# Recognition of a ribonuclease P protein by a designed nanobody

The target was the protein component of ribonuclease P from Hippea: MVSLKKHYKSLTSKEFKEVYEKGGKVVTPFFVLFTLKDKENLKVGVVASKKIGKAVKRNRAKRRLREIVRLSQPFLPNNIWIVLIARKAVLEADFQRMQNLFLNKLKNEPNK

The starting binder was a nanobody (VHH): EVQLVESGGGLVQAGGSLRLSCVASGIDLSDSVVAWYRQPPGNERDWVATIINERTLYADSVKGRFTVSRDNAKNTLYLQMNSLEPEDTATYYCWDITSNIWGQGTLVTVSS

Predicted complex (target, then binder):
Amino acid sequence: MVSLKKHYKSLTSKEFKEVYEKGGKVVTPFFVLFTLKDKENLKVGVVASKKIGKAVKRNRAKRRLREIVRLSQPFLPNNIWIVLIARKAVLEADFQRMQNLFLNKLKNEPNK
Amino acid sequence: EVQLVESGGGLVQAGGSLRLSCVASGIDLSDSVVAWYRQPPGNERDWVATIINERTLYADSVKGRFTVSRDNAKNTLYLQMNSLEPEDTATYYCWDITSNIWGQGTLVTVSS
């Protein structure tokens, strides 16, 4: 059985800034996706603000976003940095629908 | 019904200061992920700063000179701009990332 372990590193604060500054951005019902192409590796940051709810809900939102990325890794390029900002709908949305949308938008992400 | 309205722009001498306001109506900015962007004349819209919960990230070009704050009671986001330079000349926009609502912009002109 192939393990679907995490194969990406988390973005640092400095790298978050670079993604915000230079990355393309796409809004979906579940999350906002920033993507910076032509990097050396795959790095990911997930964000859930207090708008999502209290800590339990924020942690759930972040876990769901991280799981989308983890299960999508076989289909992701290894040379991009990604930021996902949770929207409230991420808490209860159909997981497969969110993952399909994530992959679709990432494939079609325009440059900045 | 739902809108963000920026104000406080104008003409200012280099080295001067301005405070921009972004007032929300129809939505609550409290705890949202909110950003300031700017569009210099003839150029693309550039990231300035993002506020997430109690944390703010700034573009390197404005770090140390600009400060973002939020007044939840007034449903208002602020951008304090100090030590202004002619290169800061732009239309400044606020963006509530969580709800995907942009303001109409306020023009800042910095003369030498």
């Amino acid at each position: 059985m192939v393990s679907l372990k995490k194969h990406y590193k988390s973005l640092t604060s400095k790298e978050f800034k670079e993604v915000y500054e230079k990355g393309g951005k796409v809004v979906t019902p579940f999350f906002v996706l920033f993507t910076l192409k032509d990097k050396e590796n795959l790095k990911v940051g997930v964000v859930a603000s207090k708008k999502i709810g209290k800590a339990v809900k924020r942690n759930r939102a972040k876990r769901r976003l991280r799981e989308i990325v983890r299960l999508s890794q076989p289909f992701l390029p290894n040379n991009i940095w990604i930021v996902l900002i949770a929207r409230k709908a991420v808490l209860e949305a159909d997981f497969q629908r969110m993952q399909n949308l994530f992959l679709n938008k990432l494939k079609n992400e325009p440059n900045k | 019904e739902v809108q963000l309205v920026e104000s406080g722009g104008g003409l200012v001498q280099a080295g001067g200061s301005l405070r921009l306001s972004c007032v929300a109506s129809g939505i609550d900015l409290s705890d949202s992920v909110v950003a300031w962007y700017r569009q210099p004349p003839g150029n693309e819209r550039d990231w300035v700063a993002t506020i997430i919960n109690e944390r703010t990230l700034y573009a390197d070009s404005v770090k140390g000179r600009f400060t973002v704050s939020r007044d939840n009671a007034k449903n208002t986001l602020y951008l304090q701009m100090n030590s202004l330079e002619p290169e800061d000349t732009a239309t400044y926009y606020c963006w509530d990332i969580t709800s995907n609502i942009w303001g109409q912009g306020t023009l800042v002109t910095v003369s030498s």

Residues are numbered sequentially along each chain, not by an antibody convention. All structures and changes in binding were computed, with nothing measured in the laboratory.

The site had three parts on the target: a helix bearing S13, F16, K17, Y20 and E21; a sheet displaying K25, V27, V32, F34, V47 and I85; and a basic edge around S49, K50, K51 and R87. The nanobody's CDR3 lay across the sheet, CDR1 ran beside the basic edge, CDR2 reached from that edge to the helix, and framework residues met both helix and sheet. Each mutant was made from, and compared with, the best design so far, called the reference.

## 1. S30G and R55D

This pair of changes, in CDR1 and CDR2 respectively, was predicted to be beneficial. Binder position 30 had no stable contact with the target before or after. R55 had hydrogen-bonded to target S13, whereas D55 found no lasting partner. Elsewhere, binder W95 reached target V27 and binder S99 bonded to target K51, although binder N53 lost its bond to the target K50 backbone and binder D60 came near the like charge of target E21.

Replacing a positive charge with a negative one may suit so basic a target, but the two effects could not be separated. Both changes entered the reference.

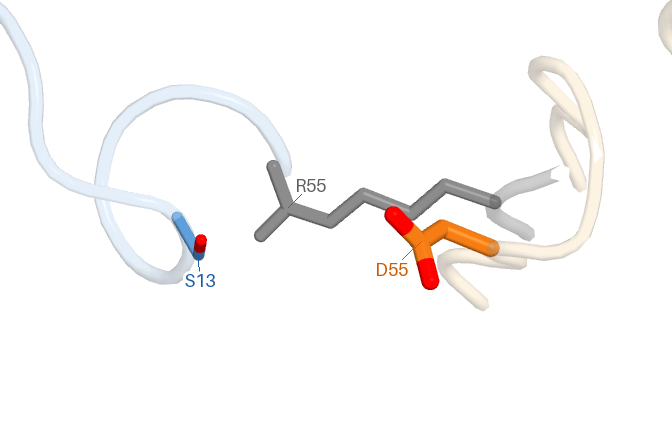
R55D near target S13, with the old side chain in gray, the new one in orange and target residues in blue. Each close-up shows one of several predicted models, with close polar atoms joined by dashes; a bond that most other predictions lack is treated as absent in the text.

## 2. D31Q and W95L

Changing D31 in CDR1 and W95 in CDR3 together gave a poorer predicted binder. Q31 kept most of the aspartate's contacts with target S49, K50 and K51, losing a backbone bond to K50. The tryptophan had covered target K25, V27 and F34, while leucine only grazed K25. Binder Y37 and I97 also lost their packing against the sheet, and new bonds from CDR2 to target K50 did not compensate.

Removing the broad aromatic ring was a plausible cause, though the loss of a negative charge beside the target lysines may also have counted. The reference was unchanged.

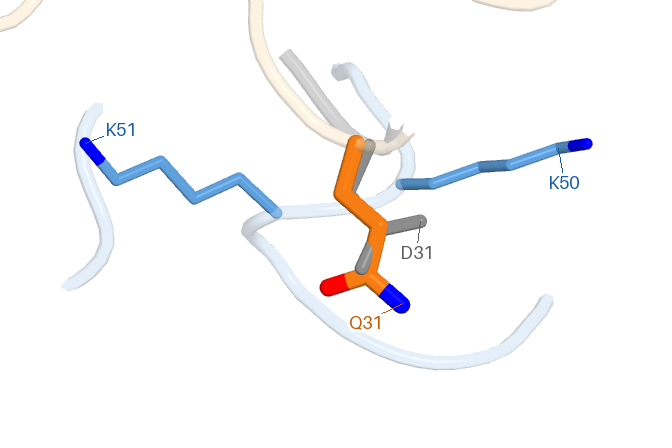
D31Q beside target K50 and K51.

## 3. T98R

The calculation strongly disfavored this CDR3 change. Threonine had rested against target K51 while its backbone hydrogen-bonded to target R87. The mutant could not be placed reliably on the target, so its contacts were unknown. A long, positive side chain probably met both crowding and repulsion at this basic edge. T98 was retained.

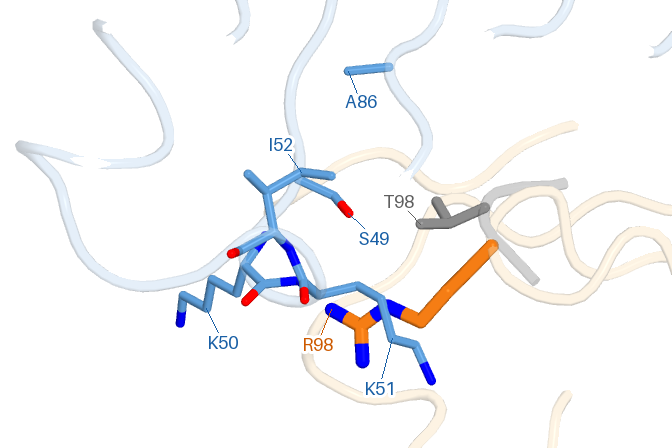
T98R, overlaid on the earlier design's pose, with target S49, K50, K51, I52 and A86.

## 4. I52V

With this CDR2 change, the nanobody was predicted to bind much better. Valine kept the isoleucine's hydrophobic contact with target V47, and the neighboring binder residue N53 settled against target K50. Valine has the same branching as isoleucine but is one carbon smaller, so the loop may have seated more comfortably. The modest shift in contacts did not fully explain the size of the gain. V52 joined the reference.

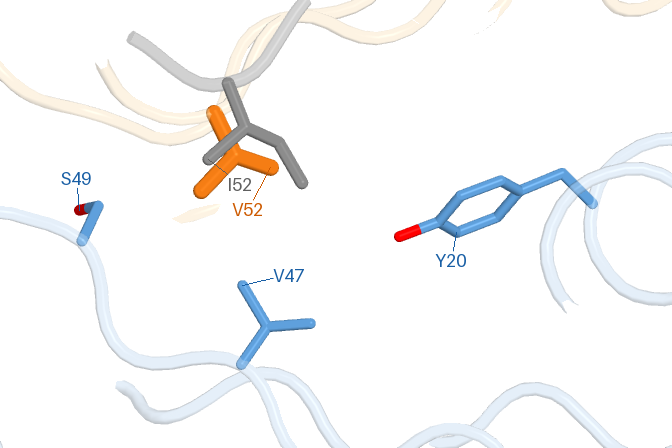
I52V among target Y20, V47 and S49.

## 5. S32I

This CDR1 mutant came out far behind in the prediction. Serine had only brushed target S49 and K51, whereas isoleucine pressed against K51. Binder I27 and V33 also gained contacts, with target K51 and S49 respectively, but the backbone hydrogen bond from binder D28 to target K51 disappeared. The extra bulk may have disturbed the fit of CDR1 along this edge. Serine stayed.

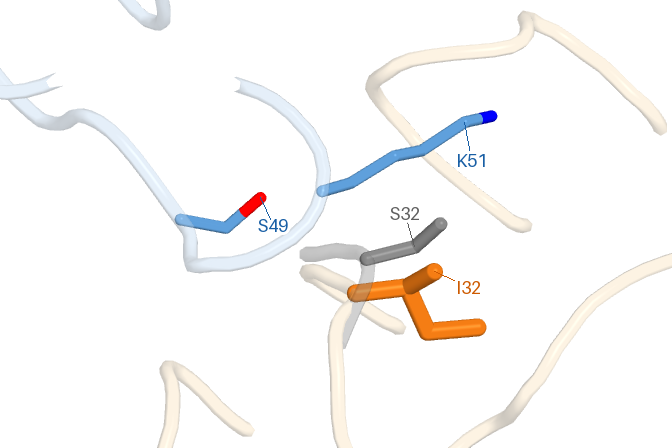
S32I with target S49 and K51.

## 6. N100I

Isoleucine at this CDR3 position was predicted to be strongly deleterious. Asparagine had lain against target V27, a partner that might seem to invite a hydrophobic residue, yet the mutant yielded no trustworthy binding mode. The contacts gave no explanation. Asparagine tolerates backbone angles that isoleucine resists, so it may have helped to shape the short loop. The change was discarded.

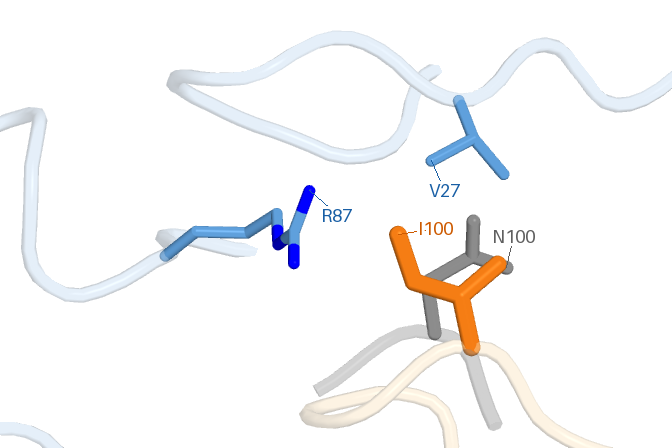
N100I with target V27 and R87.

## 7. S99R

The S99R mutant, also in CDR3, was a much poorer predicted binder. In the reference, the serine's backbone hydrogen-bonded to target R87; with arginine, the arrangement of the complex became uncertain. As at position 98, a large cation was probably ill suited to the neighborhood of target K51 and R87. S99 remained.

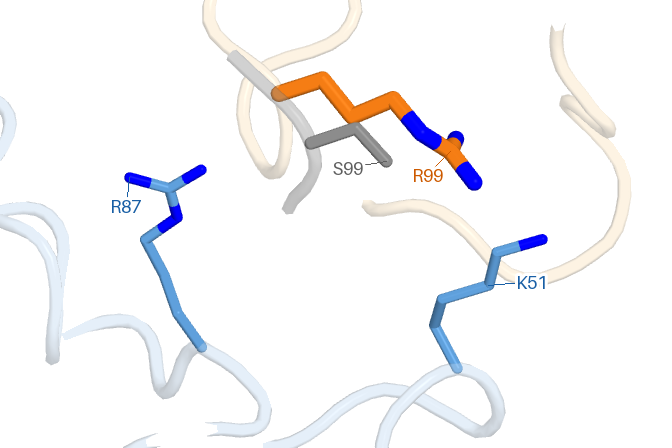
S99R with target K51 and R87.

## 8. I97F

Phenylalanine at CDR3 position 97 was heavily disfavored by the calculation. Isoleucine had nestled against V32 and I85 on the target's sheet, and no dependable pose emerged for the mutant. Since both side chains are hydrophobic, shape was the likely difficulty: a rigid ring may not fit the space occupied by a branched aliphatic group. The reference kept I97.

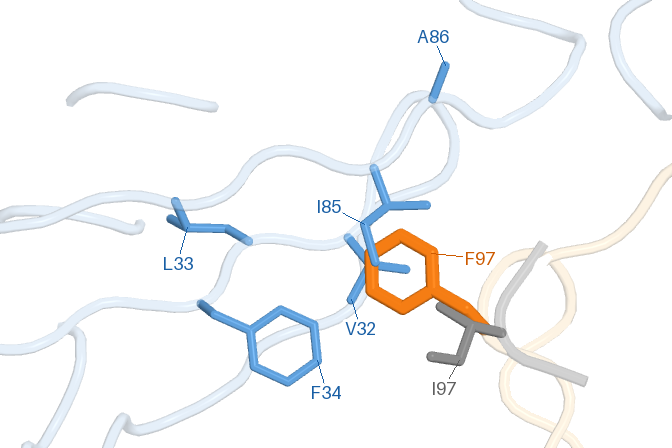
I97F, superimposed on the earlier design's pose, with target V32, L33, F34, I85 and A86.

## 9. S32Q and T50K

Together, these CDR1 and CDR2 changes were predicted to weaken binding greatly. Binder S32 had skimmed target S49 and K51, and binder T50 had leaned on the ring of target Y20. The double mutant had no well-defined position on the target. Both changes lengthened a small side chain, and the lysine added positive charge facing a basic protein, so either could have been responsible. Neither was kept.

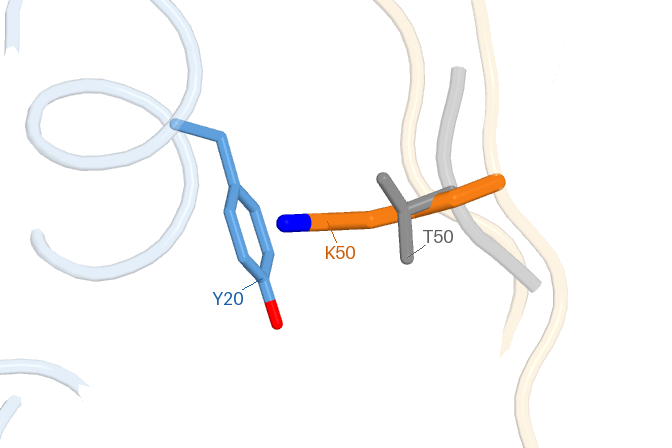
T50K, shown on the earlier design's pose, beside target Y20.

## 10. D31Y and S32V

This double change in CDR1 fell far behind the reference in the prediction. Y31 preserved the backbone bonds to target S49 and K51 and still lay against K50 and K51, but it lacked the aspartate's charge. V32 made firmer contact with target K51 than serine had, and binder D28 lost its backbone bond to that lysine. The resemblance to S32I suggested crowding at position 32, without excluding a cost from D31Y. Both were dropped.

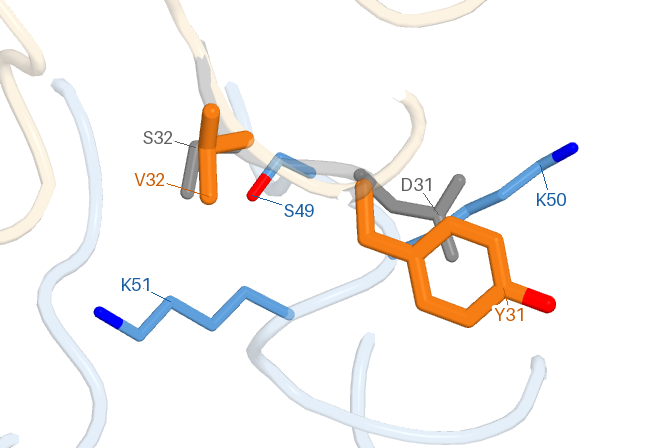
D31Y and S32V along target S49, K50 and K51.

## 11. D28L and T50S

The combination of D28L in CDR1 and T50S in CDR2 was predicted to be highly deleterious. The backbone of binder D28 had bonded to target K51, and binder T50 had contacted target Y20. The mutant could not be positioned with any certainty. Leucine removed an acid near the basic edge, while serine removed a methyl group that may have supported the contact with Y20; their separate costs were unknown. The reference stood.

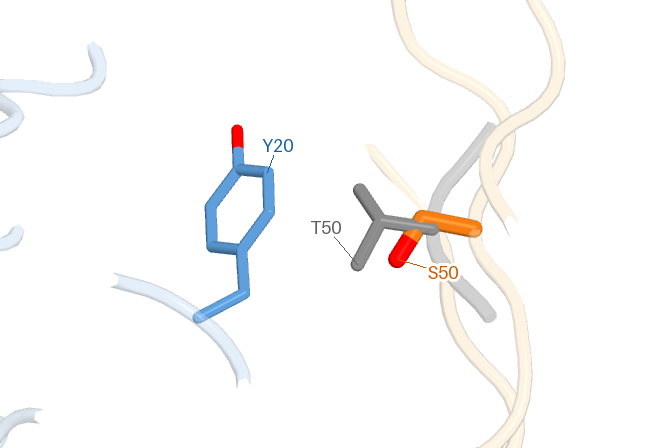
T50S, laid over the earlier design's pose, next to target Y20.

## 12. Y58E

Glutamate at this CDR2 position gave a far poorer predicted binder. Old and new side chains alike had only marginal contact with target K17, and no salt bridge formed. Binder T50, however, lost its contact with target Y20. The effect was probably indirect, with the tyrosine helping to hold CDR2 in shape. Y58 was retained.

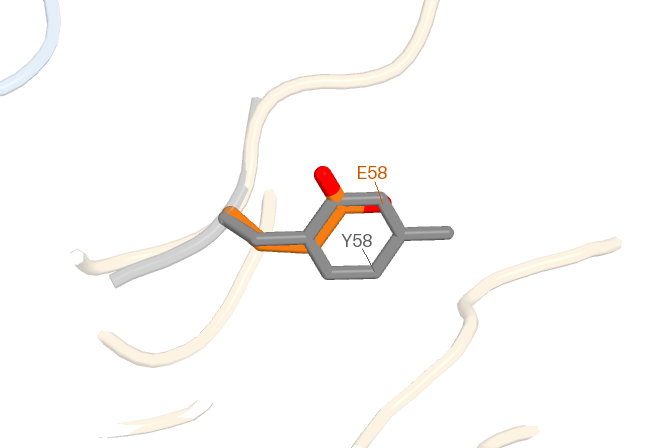
Y58E, with no target residue close enough to be drawn.

## 13. V33I and L57F

Enlarging these CDR1 and CDR2 residues was predicted to worsen binding. Binder I33 kept the valine's contact with target I85 and added S49. F57 extended the leucine's reach on the target helix from F16 and Y20 to S13 and K17 as well. Meanwhile, binder T50, V52 and N53 lost their respective contacts with target Y20, V47 and K50. One or both larger residues may have propped CDR2 away from the surface. Neither change was adopted.

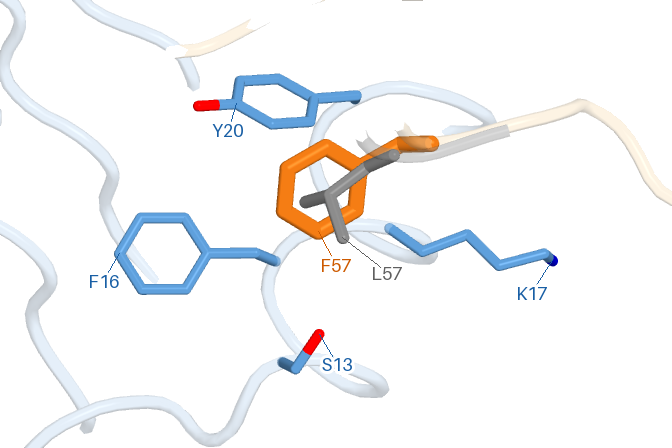
L57F against target S13, F16, K17 and Y20.

## 14. S32N

Asparagine at CDR1 position 32 was predicted to bind much worse than serine. It turned a glancing contact with target K51 into a close one, and nothing else shifted, so the contacts alone did not account for the loss. Because asparagine is polar, the result suggested that size mattered here more than hydrophobicity. The reference again kept serine.

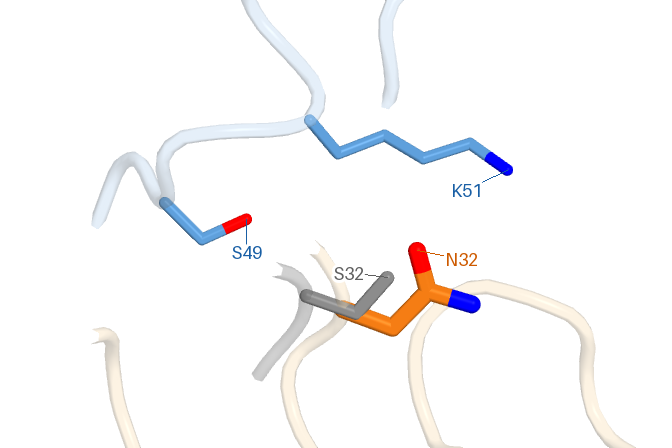
S32N with target S49 and K51.

## 15. A59L

This change at the end of CDR2 came out ahead in the prediction. Alanine had scarcely reached target E21, whereas leucine lay against it, presumably along the glutamate's nonpolar stem. Binder D60 no longer sat close to the like charge of E21. In the framework, R45 gained a backbone hydrogen bond and D46 a salt bridge, both to the target's terminal K112, although binder D31 lost its backbone bond to target K50. Leucine appeared to fill spare room at the rim of the interface, and it was carried forward.

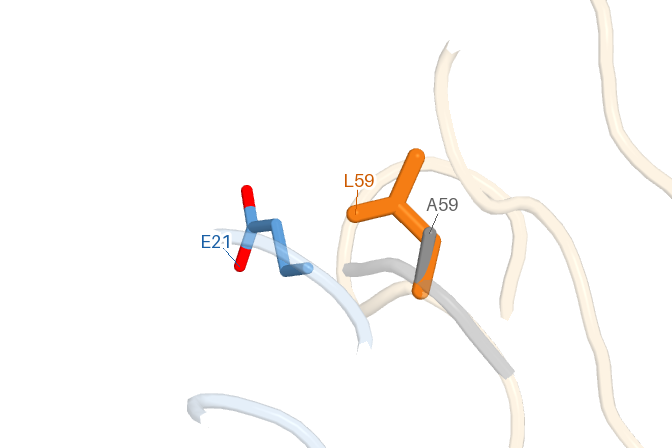
A59L beside target E21.

## 16. S32Y

The calculation strongly disfavored tyrosine at CDR1 position 32. Unlike serine, it both packed against and hydrogen-bonded to target K51. However, binder D28 lost its backbone bond to that lysine, binder R45 its bond to target K112, and binder W95 its contact with target V27. The large ring seemed to gain local contact at the expense of the wider fit. It was not kept.

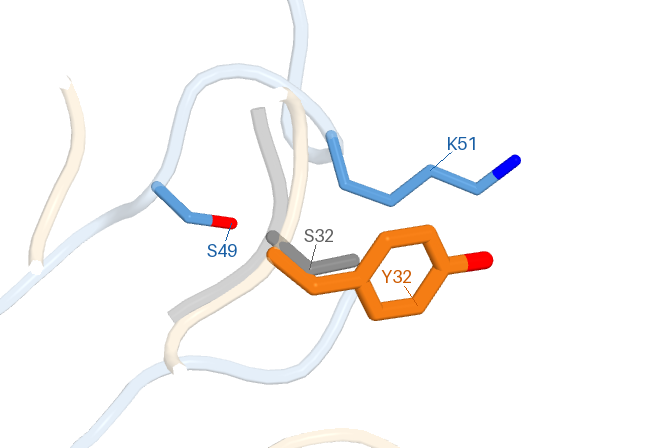
S32Y with target S49 and K51.

## 17. Y58K

Lysine at CDR2 position 58 was predicted to be markedly deleterious. Like tyrosine, it hardly met target K17. Binder D31 regained its backbone bond to target K50, while binder R45 lost its bond to target K112, shifts that explained little. Since both charges had now fared badly here, loss of the tyrosine's structural support was a likelier cause than repulsion alone. The reference was unchanged.

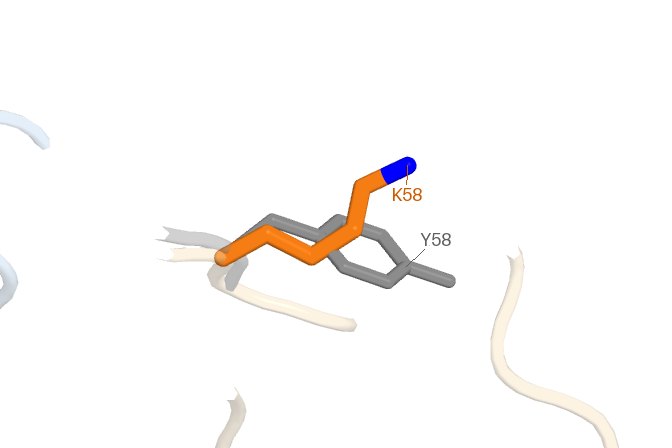
Y58K, with no target residue near enough to appear.

## The resulting design

The best design was mutant 15, which carried S30G, I52V, R55D and A59L. It was predicted to bind far better than the starting nanobody, and its interface was modelled with confidence.

Its sequence was: EVQLVESGGGLVQAGGSLRLSCVASGIDLGDSVVAWYRQPPGNERDWVATIVNEDTLYLDSVKGRFTVSRDNAKNTLYLQMNSLEPEDTATYYCWDITSNIWGQGTLVTVSS

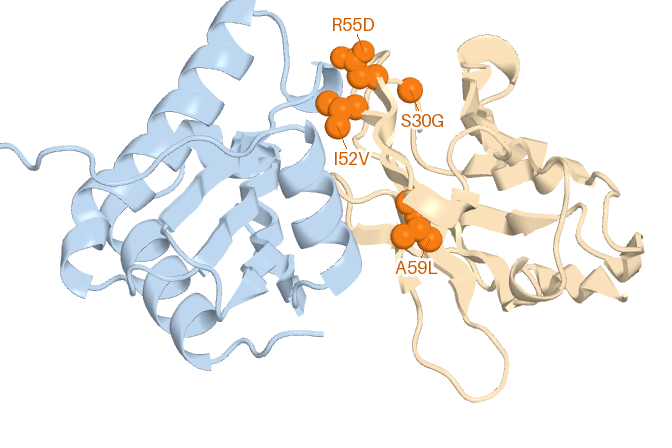
The whole final complex, with the target in pale blue, the binder in pale orange and side chains that differ from the start as orange spheres.

## What the predictions favored

On the target's sheet, the predictions favored closely fitted hydrophobic side chains. In the final binder, the broad ring of W95 covered target K25, V27, V32 and F34, the branched I97 met target V32 and I85, and a compact valine at position 52 met target V47. Binder position 100 preferred asparagine to isoleucine despite its hydrophobic partner.

Along the basic edge, backbone hydrogen bonds from binder D28, D31, T98 and S99 held target S49, K51 and R87. The favored side chains were small and polar or acidic, with serine at position 32, although the acids were only ever replaced alongside other changes. At the target helix, binder W47, T50 and L57 gathered around Y20, binder D60 paired with K17, and leucine at position 59 improved on alanine against E21. Binder Y58 appeared necessary despite making little direct contact.

The changes to avoid in the binder were arginine at 98 or 99, phenylalanine at 97, a charged replacement at 58, and added bulk at 32 or at 33 and 57 together. Extra contact was often disfavored where the fit was already close, and the largest predicted gain came from making a side chain smaller.